Researcher: The target is a nuclear transport factor 2 family protein: MPLTPAQSQAFADRWYAAWNSHSIDAIMACYDERIEHSSPFIKRYNNSDDLALRGKPAVRDYFARALERNPTLRFDPMFVTTGLESVILVYRRMSGDLAAEIFFLSPEGLIARSVSHYG

The starting nanobody, numbered sequentially along its chain, is: QVQLVESGGGLVQAGGSLRLSCAASGSDIEKAVMGWYRQAPGKQRELVAAINGGGRTIYADSVKGRFTISRDNAKNTVYLQMNSLKPGDTAVYYCNLNEDPFDPEDNYWGQGTQVTVSS

Computed backbone of the complex, before any changes:
């Protein structure tokens, strides 16, 4: 089923609110049980050749450590674009640098695959 | 390699002032979120103040109006001016540098400087 721009914006609002509240439970509520998450940093985090984190527990641990390291973490929204079953979010981080997320959504509207990009 | 060296701690009477300095090497603080954290005995480390490269600041409620964070990019140094000190401000104060909260190798801590406020 195709996403609408309104659905993408509603999803983005929830995702930003969750992250900016620093609530790991609210953040993980956006994610599917079988989430596959990748980013430029995953190889170092995994300390292996595996380029993705798989499953809610692994992704939860990764995100929780990021929040713990950075109580000042905040995402300032810029753009939301809509694909067939995916959404791209572009935002500024607390540092002022750009970041982007590609989220592939399940039929239930949860993040089933995510790819983080940093500028 | 990134190093953070705090200085300026010491013993001071209640109502007094101290200025903490954190000199960074191996990373450009202009690109980072710089922070001061403190940890009193038996308590968890807590955020005191943070500043980004553009000068945006965040303060804990307990220090607003009394503490000022600032940075000198030419000296690659961040400061915490602490005025109207109270015995409850007694703690080890830590400098933090974080350029990317999701990169486990981009979150650096100093070794801390003791601040003791006597009544």
């Amino acid at each position: 089923m195709p996403l609408t721009p309104a659905q993408s914006q509603a999803f983005a609002d929830r995702w930003y609110a969750a992250w900016n509240s620093h609530s790991i439970d609210a953040i993980m509520a956006c994610y599917d049980e079988r989430i596959e998450h990748s980013s430029p940093f995953i190889k170092r985090y995994n300390n292996s050749d595996d380029l993705a984190l798989r499953g809610k527990p692994a992704v939860r641990d990764y995100f929780a450590r990021a929040l713990e390291r950075n109580p000042t973490l905040r995402f300032d929204p810029m753009f939301v674009t809509t694909g067939l079953e995916s959404v791209i979010l572009v935002y500024r981080r607390m540092s002022g640098d750009l970041a982007a997320e590609i989220f592939f959504l399940s039929p239930e509207g949860l993040i089933a695959r995510s790819v983080s990009h940093y500028g | 390699q990134v190093q953070l060296v705090e200085s300026g701690g010491g013993l001071v009477q209640a109502g007094g002032s101290l200025r903490l300095s954190c000199a960074a090497s191996g990373s450009d603080i202009e690109k980072a979120v710089m922070g001061w954290y403190r940890q009193a005995p038996g308590k968890q480390r807590e955020l005191v103040a943070a500043i980004n490269g553009g000068g945006r600041t965040i303060y804990a409620d307990s220090v607003k109006g009394r503490f000022t964070i600032s940075r000198d990019n030419a000296k690659n140094t961040v400061y915490l001016q602490m005025n109207s000190l109270k015995p409850g401000d007694t703690a080890v104060y830590y400098c933090n540098l974080n350029e990317d909260p999701f990169d486990p190798e981009d979150n650096y801590w100093g070794q801390g400087t003791q601040v003791t406020v006597s009544s």

All structures and binding outcomes here are computed, not measured.

How does binding change with tyrosine in place of the binder's Phe102 and aspartate in place of Asn107?

Modeller: Predicted binding weakens, so the starting design remains the running best. There, Phe102 in the CDR3 loop sits in a pocket formed by the target's Trp19, Tyr62, Phe63, Ala66, Leu73 and Phe75, and Asn107 meets target Arg69. A hydroxyl may suit that oily pocket poorly, but the variant has no reliable pose to check.

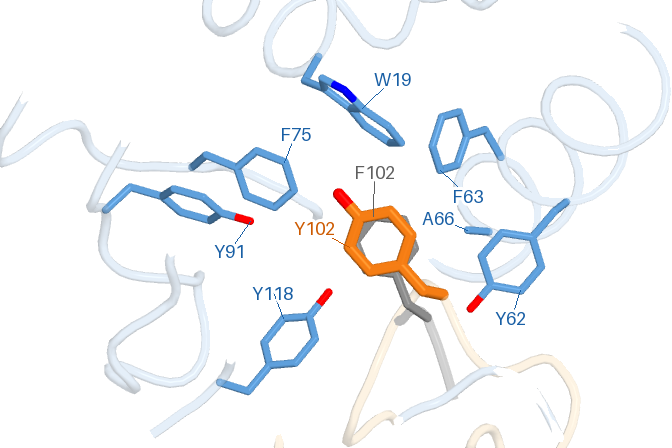
Tyrosine in place of Phe102 near target Trp19, Tyr62 and Phe75, with the old side chain gray, the new orange and target residues blue. Each close-up shows one of several predicted models, with close polar atoms joined by dashes; only those that persist from model to model count as bonds in the text.

Researcher: My colleague thinks tyrosine in place of Glu99, with glutamate in place of Asn107, weakens binding. Is that true?

Modeller: No, predicted binding is stronger, and both changes stay. Glu99 only grazes the target's Arg93, and Tyr99 makes no lasting contact. Glu107 still lies against target Arg69, where a negative charge plausibly helps, though either change could be responsible.

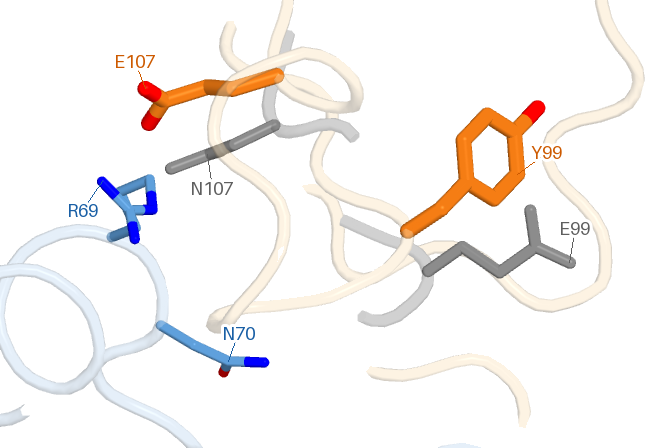
Glutamate in place of Asn107 and tyrosine in place of Glu99, with target Arg69 and Asn70.

Researcher: How does tyrosine in place of Phe102, with glutamate in place of Asp103, rank against the running best?

Modeller: Far below it in predicted binding, with no dependable pose. Asp103 normally touches the target's Phe41 and forms a salt bridge with its Arg44. Glutamate keeps the charge but reaches farther, which might compound a poor fit at 102.

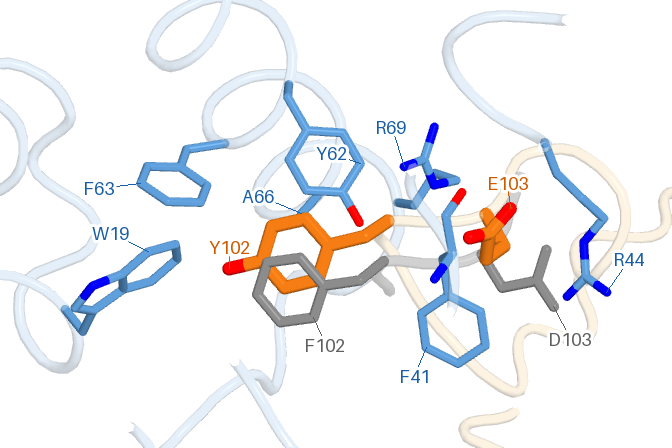
Tyrosine in place of Phe102 and glutamate in place of Asp103, overlaid on the earlier pose near target Phe41 and Arg44.

Researcher: What does tyrosine in place of both Phe102 and Glu107 do?

Modeller: It sharply erodes predicted binding. The design alters the pocket residue and removes the acid beside the target's Arg69. Both could matter, but its placement is too uncertain to tell.

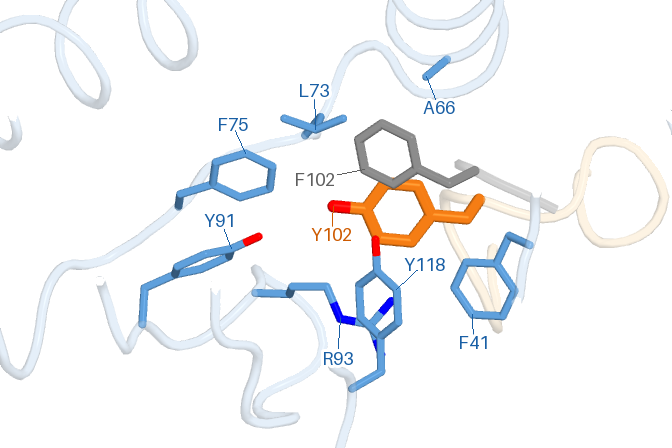
Tyrosine in place of Phe102, with target Phe41, Leu73 and Phe75.

Researcher: Does tryptophan in place of Asp103 bind more poorly, as my colleague suspects?

Modeller: Yes, far more poorly in the prediction, and no convincing pose emerges. This lone change removes the charge that pairs with the target's Arg44 and adds a bulky ring, so the site probably prefers something small and acidic.

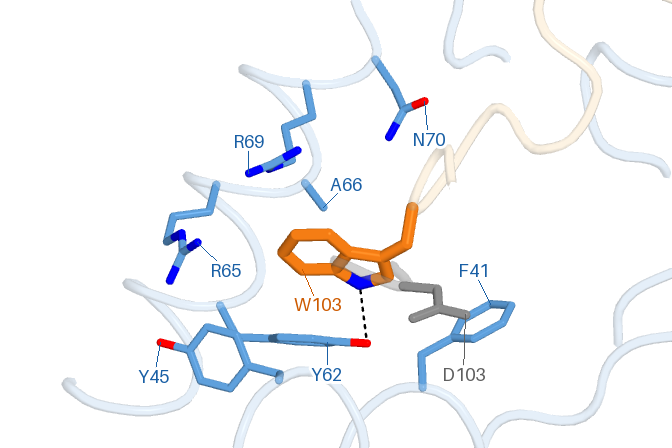
Tryptophan in place of Asp103, with target Phe41, Tyr45 and Arg69.

Researcher: Where does aspartate in place of Asn52, with valine in place of Ile58, rank?

Modeller: Above the running best in predicted binding, so both CDR2 changes carry forward. Asp52 gives up a hydrogen bond to the target's Met94 backbone but rests against Met94 and Thr72. Val58 keeps isoleucine's contacts with target Pro71 and Thr72. The binder's Tyr37 and Ala50 also gain contacts, suggesting that this face settles more snugly.

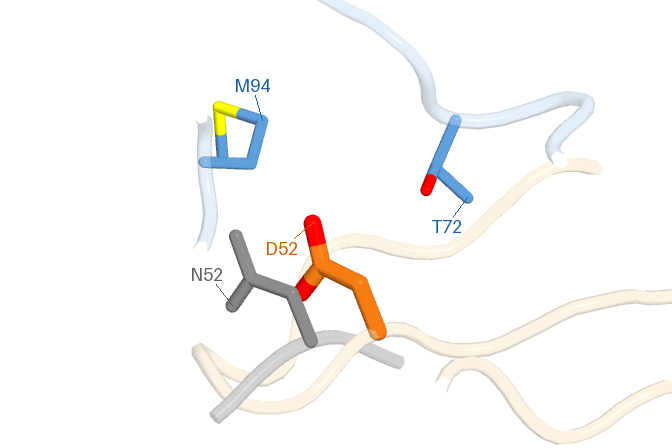
Aspartate in place of Asn52, with target Thr72 and Met94.

Researcher: How is binding affected by asparagine in place of Asp52 and tyrosine in place of Val58?

Modeller: Predicted binding is about the same, so the running best stands. Asn52 hydrogen-bonds to the target's Thr72 but leaves its Met94, while Tyr58 keeps target Pro71 and loses Thr72. The gains and losses may cancel.

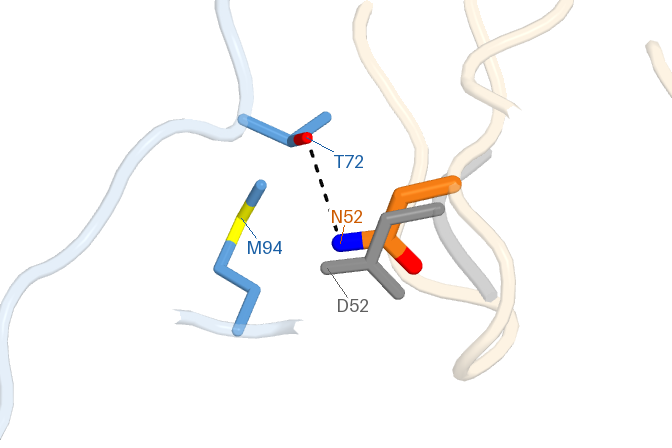
Asparagine in place of Asp52, with target Thr72 and Met94.

Researcher: My colleague expects weaker binding from leucine in place of Asn98. Do you agree?

Modeller: No, it is predicted to bind more strongly, and Leu98 is kept. At the start of CDR3, Asn98 touches the target's Arg69, whereas leucine also reaches its Asn70. A nonpolar side chain may lie more comfortably along arginine's hydrocarbon stem. The binder's Pro104 and Glu105 also pick up target Arg44.

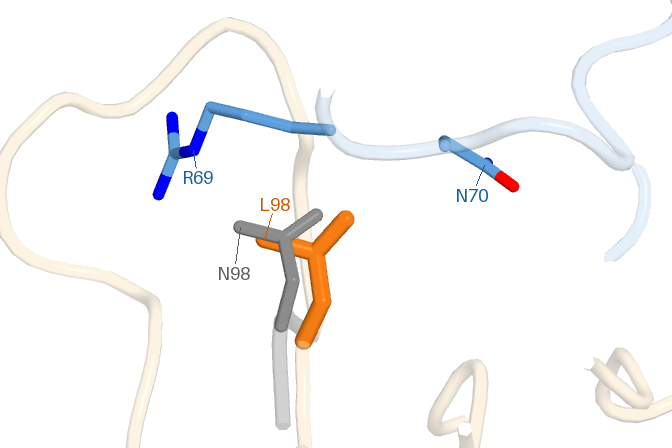
Leucine in place of Asn98, with target Arg69 and Asn70.

Researcher: How would you rank glycine in place of Pro101?

Modeller: Below the running best in modelled binding. Glycine preserves the backbone hydrogen bond to the target's Arg69 but loses proline's packing against its Ala66, Asn70 and Leu73. It probably also loosens the loop beside the binder's Phe102.

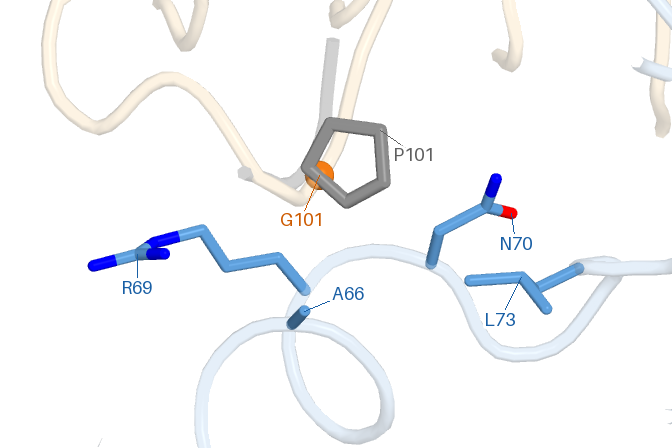
Glycine in place of Pro101, with target Ala66, Arg69, Asn70 and Leu73.

Researcher: What is the effect of alanine in place of Gly53?

Modeller: It boosts predicted binding and joins the running best. This CDR2 glycine has no stable contact, and alanine only brushes the target's Met94 and Ser95. That explains little, though the methyl group might steady the loop.

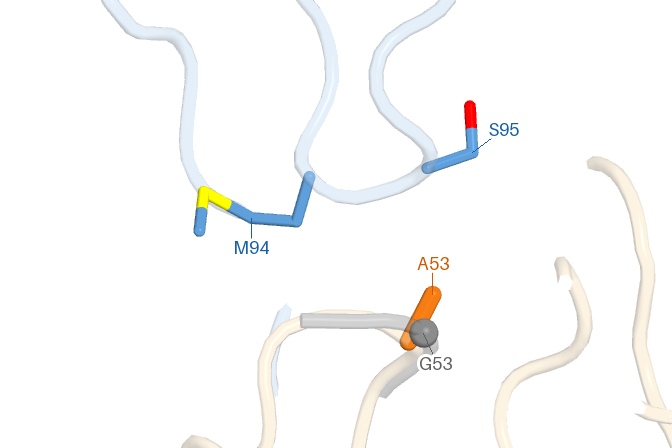
Alanine in place of Gly53, with target Met94 and Ser95.

Researcher: Is binding poorer, as my colleague believes, with tyrosine in place of Phe102 and valine in place of Pro104?

Modeller: Yes, predicted binding falls. Val104 retains proline's contacts with the target's Arg44 and Tyr45. Tyr102 reaches target Tyr118 but loses Phe63, Leu73, Phe75 and the hydrogen bond to Tyr62, making poorer pocket filling the likelier cause.

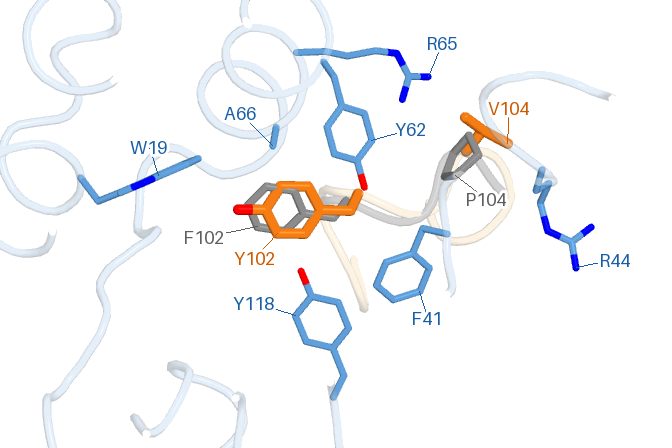
Tyrosine in place of Phe102 and valine in place of Pro104, with target Trp19, Arg44 and Tyr118.

Researcher: Where does leucine in place of Ile51, with phenylalanine in place of Asp100, stand?

Modeller: Below the running best, by prediction. Either residue at 51 hardly meets the target's Thr72. Phe100 lies against target Phe41, Arg93 and Tyr118 but lacks aspartate's salt bridge to Arg93. A large nonpolar ring may suit this partly charged spot poorly, though its effect is not isolated.

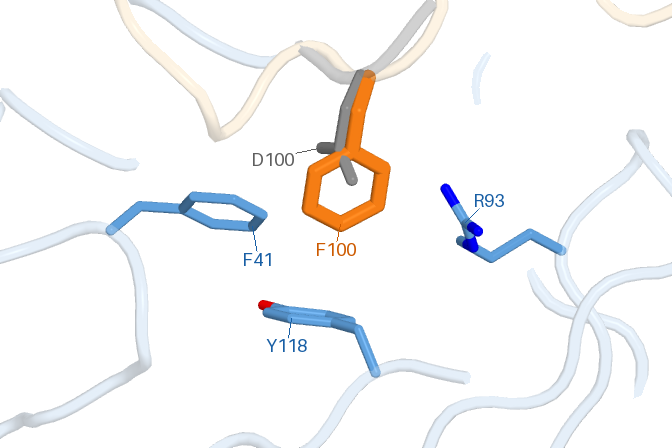
Phenylalanine in place of Asp100, with target Phe41, Arg93 and Tyr118.

Researcher: What happens with tyrosine in place of Pro101 and methionine in place of Asp103?

Modeller: Predicted binding drops steeply. Tyr101 adds contacts with the target's Phe75, Met94 and Arg93, but Met103 cannot keep the salt bridge to its Arg44. Between them, the binder's Phe102 loses target Trp19, Leu73 and the hydrogen bond to Tyr62. The new contacts apparently cost more valuable ones.

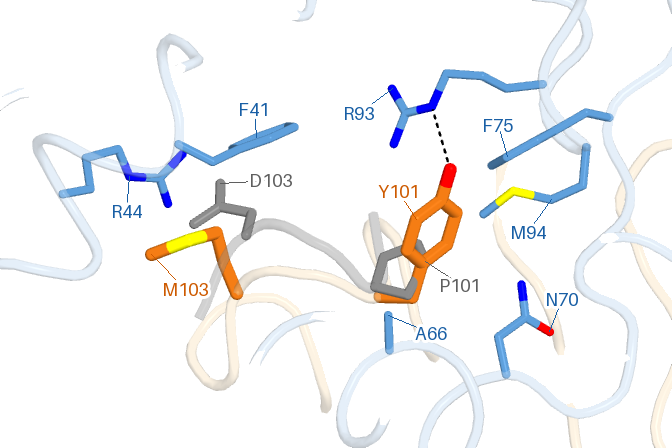
Tyrosine in place of Pro101 and methionine in place of Asp103, with target Arg44, Phe75 and Arg93.

Researcher: My colleague thinks serine in place of Asp52, with tyrosine in place of Phe102, binds less well. Does it?

Modeller: Yes, computed binding is much weaker. Ser52 keeps aspartate's contacts with the target's Thr72 and Met94, while Tyr102 loses target Trp19, Phe63, Leu73 and Phe75. The cost of burying a hydroxyl may keep the ring from seating fully.

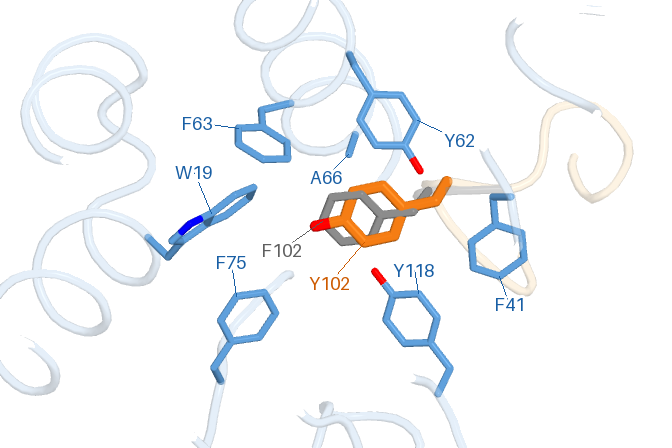
Tyrosine in place of Phe102, with target Trp19, Phe63 and Tyr118.

Researcher: How does glycine in place of Asp100, with leucine in place of Phe102, compare with the running best?

Modeller: It is predicted to rank far below, without a trustworthy pose. Glycine removes the side chain paired with the target's Arg93, and leucine offers the pocket less surface. Either loss could unsettle the loop.

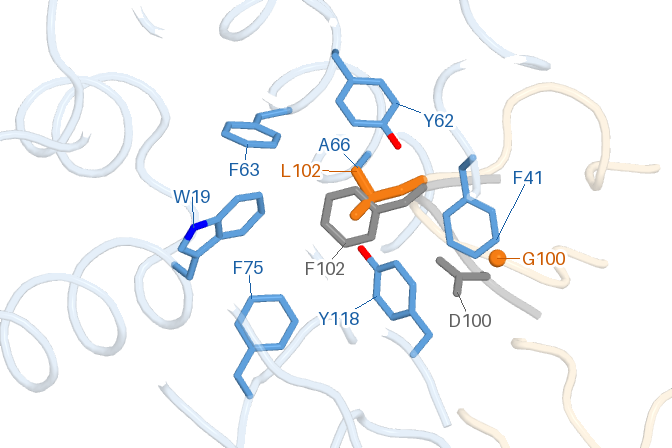
Leucine in place of Phe102 and glycine in place of Asp100, with target Trp19, Phe41 and Phe75.

Researcher: How does binding respond to leucine in place of Phe102 and isoleucine in place of Pro104?

Modeller: It is predicted to weaken greatly. Ile104 still meets the target's Arg44 and Tyr45, but Leu102 misses its Trp19, Leu73 and Phe75, and the binder's Asp52 loses its contacts. Being hydrophobic seems insufficient at 102 without the ring's size and shape.

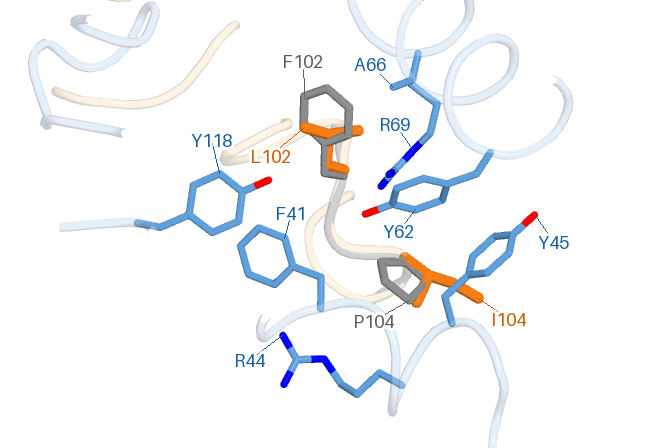
Leucine in place of Phe102 and isoleucine in place of Pro104, with target Phe41, Tyr45 and Tyr62.

Researcher: Would tyrosine in place of Lys31 and asparagine in place of Asp52 weaken binding, as my colleague supposes?

Modeller: Yes, severely in the prediction, leaving the pose unresolved. In the running best, CDR1's Lys31 touches the target's Ser95 and forms a salt bridge with its Asp97. Since Asn52 is tolerated alongside Tyr58, suspicion falls on replacing the lysine.

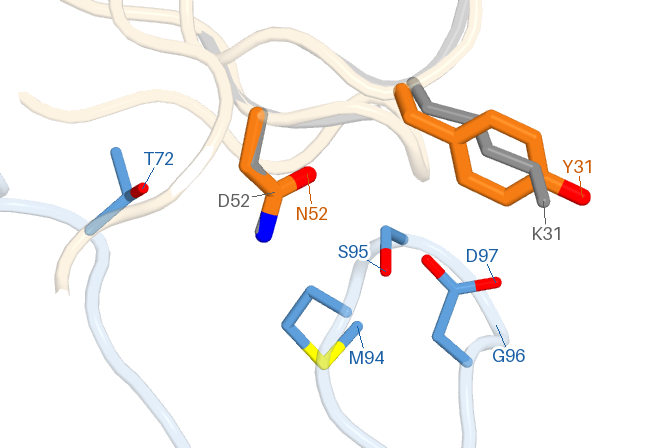
Tyrosine in place of Lys31 and asparagine in place of Asp52, overlaid on the earlier pose near target Met94 and Asp97.

Researcher: How should valine in place of Leu98, with asparagine in place of Asp100, be ranked?

Modeller: Above the running best in predicted binding, and both are adopted. Val98 keeps the target's Arg69 but loses its Asn70. Asn100 stays against target Phe41 and Arg93 without the salt bridge, while the binder's Tyr99 gains a backbone hydrogen bond to Arg93. That may compensate, but the contacts do not fully explain the gain.

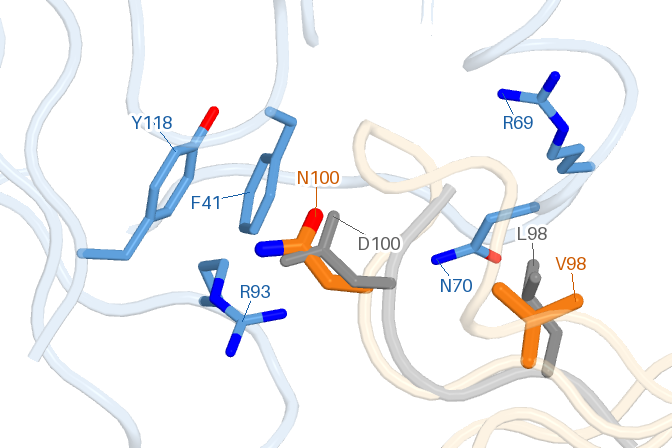
Asparagine in place of Asp100 and valine in place of Leu98, with target Phe41, Arg69 and Arg93.

Researcher: What do methionine in place of Val58 and valine in place of Phe102 do to binding?

Modeller: They heavily erode it in the prediction. Met58 keeps the target's Pro71 but loses its Thr72. Val102 loses target Trp19, Phe63, Ala66, Leu73 and Phe75, and is probably too short to fill the pocket.

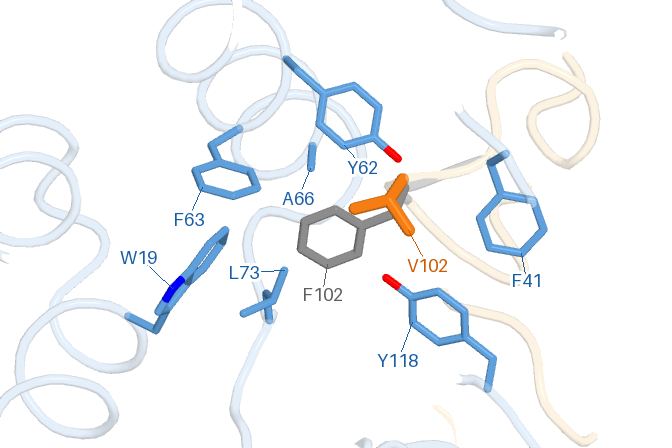
Valine in place of Phe102, with target Trp19, Phe41 and Tyr62.

Researcher: Which design is best overall?

Modeller: The one carrying Asp52, Ala53, Val58, Val98, Tyr99, Asn100 and Glu107. It has a confidently modelled interface and is predicted to bind far better than the start: QVQLVESGGGLVQAGGSLRLSCAASGSDIEKAVMGWYRQAPGKQRELVAAIDAGGRTVYADSVKGRFTISRDNAKNTVYLQMNSLKPGDTAVYYCNLVYNPFDPEDEYWGQGTQVTVSS

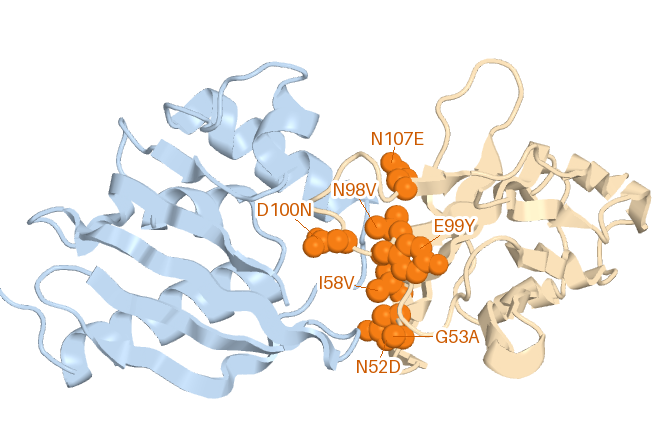
The final complex, with the target pale blue, the binder pale orange and side chains that differ from the start as orange spheres.

Researcher: What does this target want from a binder?

Modeller: The predictions favor phenylalanine at 102, filling the target's aromatic pocket, with proline at 101 beside it. Every design with tyrosine, leucine or valine at 102 fares worse, although each carries another change too.

Around that core they favor complementary charges: the binder's Asp103 and Glu105 pair with target Arg44, Glu107 with target Arg69, and Lys31 with target Asp97. They also favor an aliphatic residue at 98, a compact polar one at 100 that need not be charged, alanine over glycine at 53, and Asp52 together with Val58 against the target's Pro71, Thr72 and Met94.

They argue against glycine at 101 and tryptophan at 103 and, less directly, against removing the charge at 31 or putting large rings at 100 or 101. Extra contacts appear to be a poor trade when they displace Phe102 or sacrifice the acid at 103.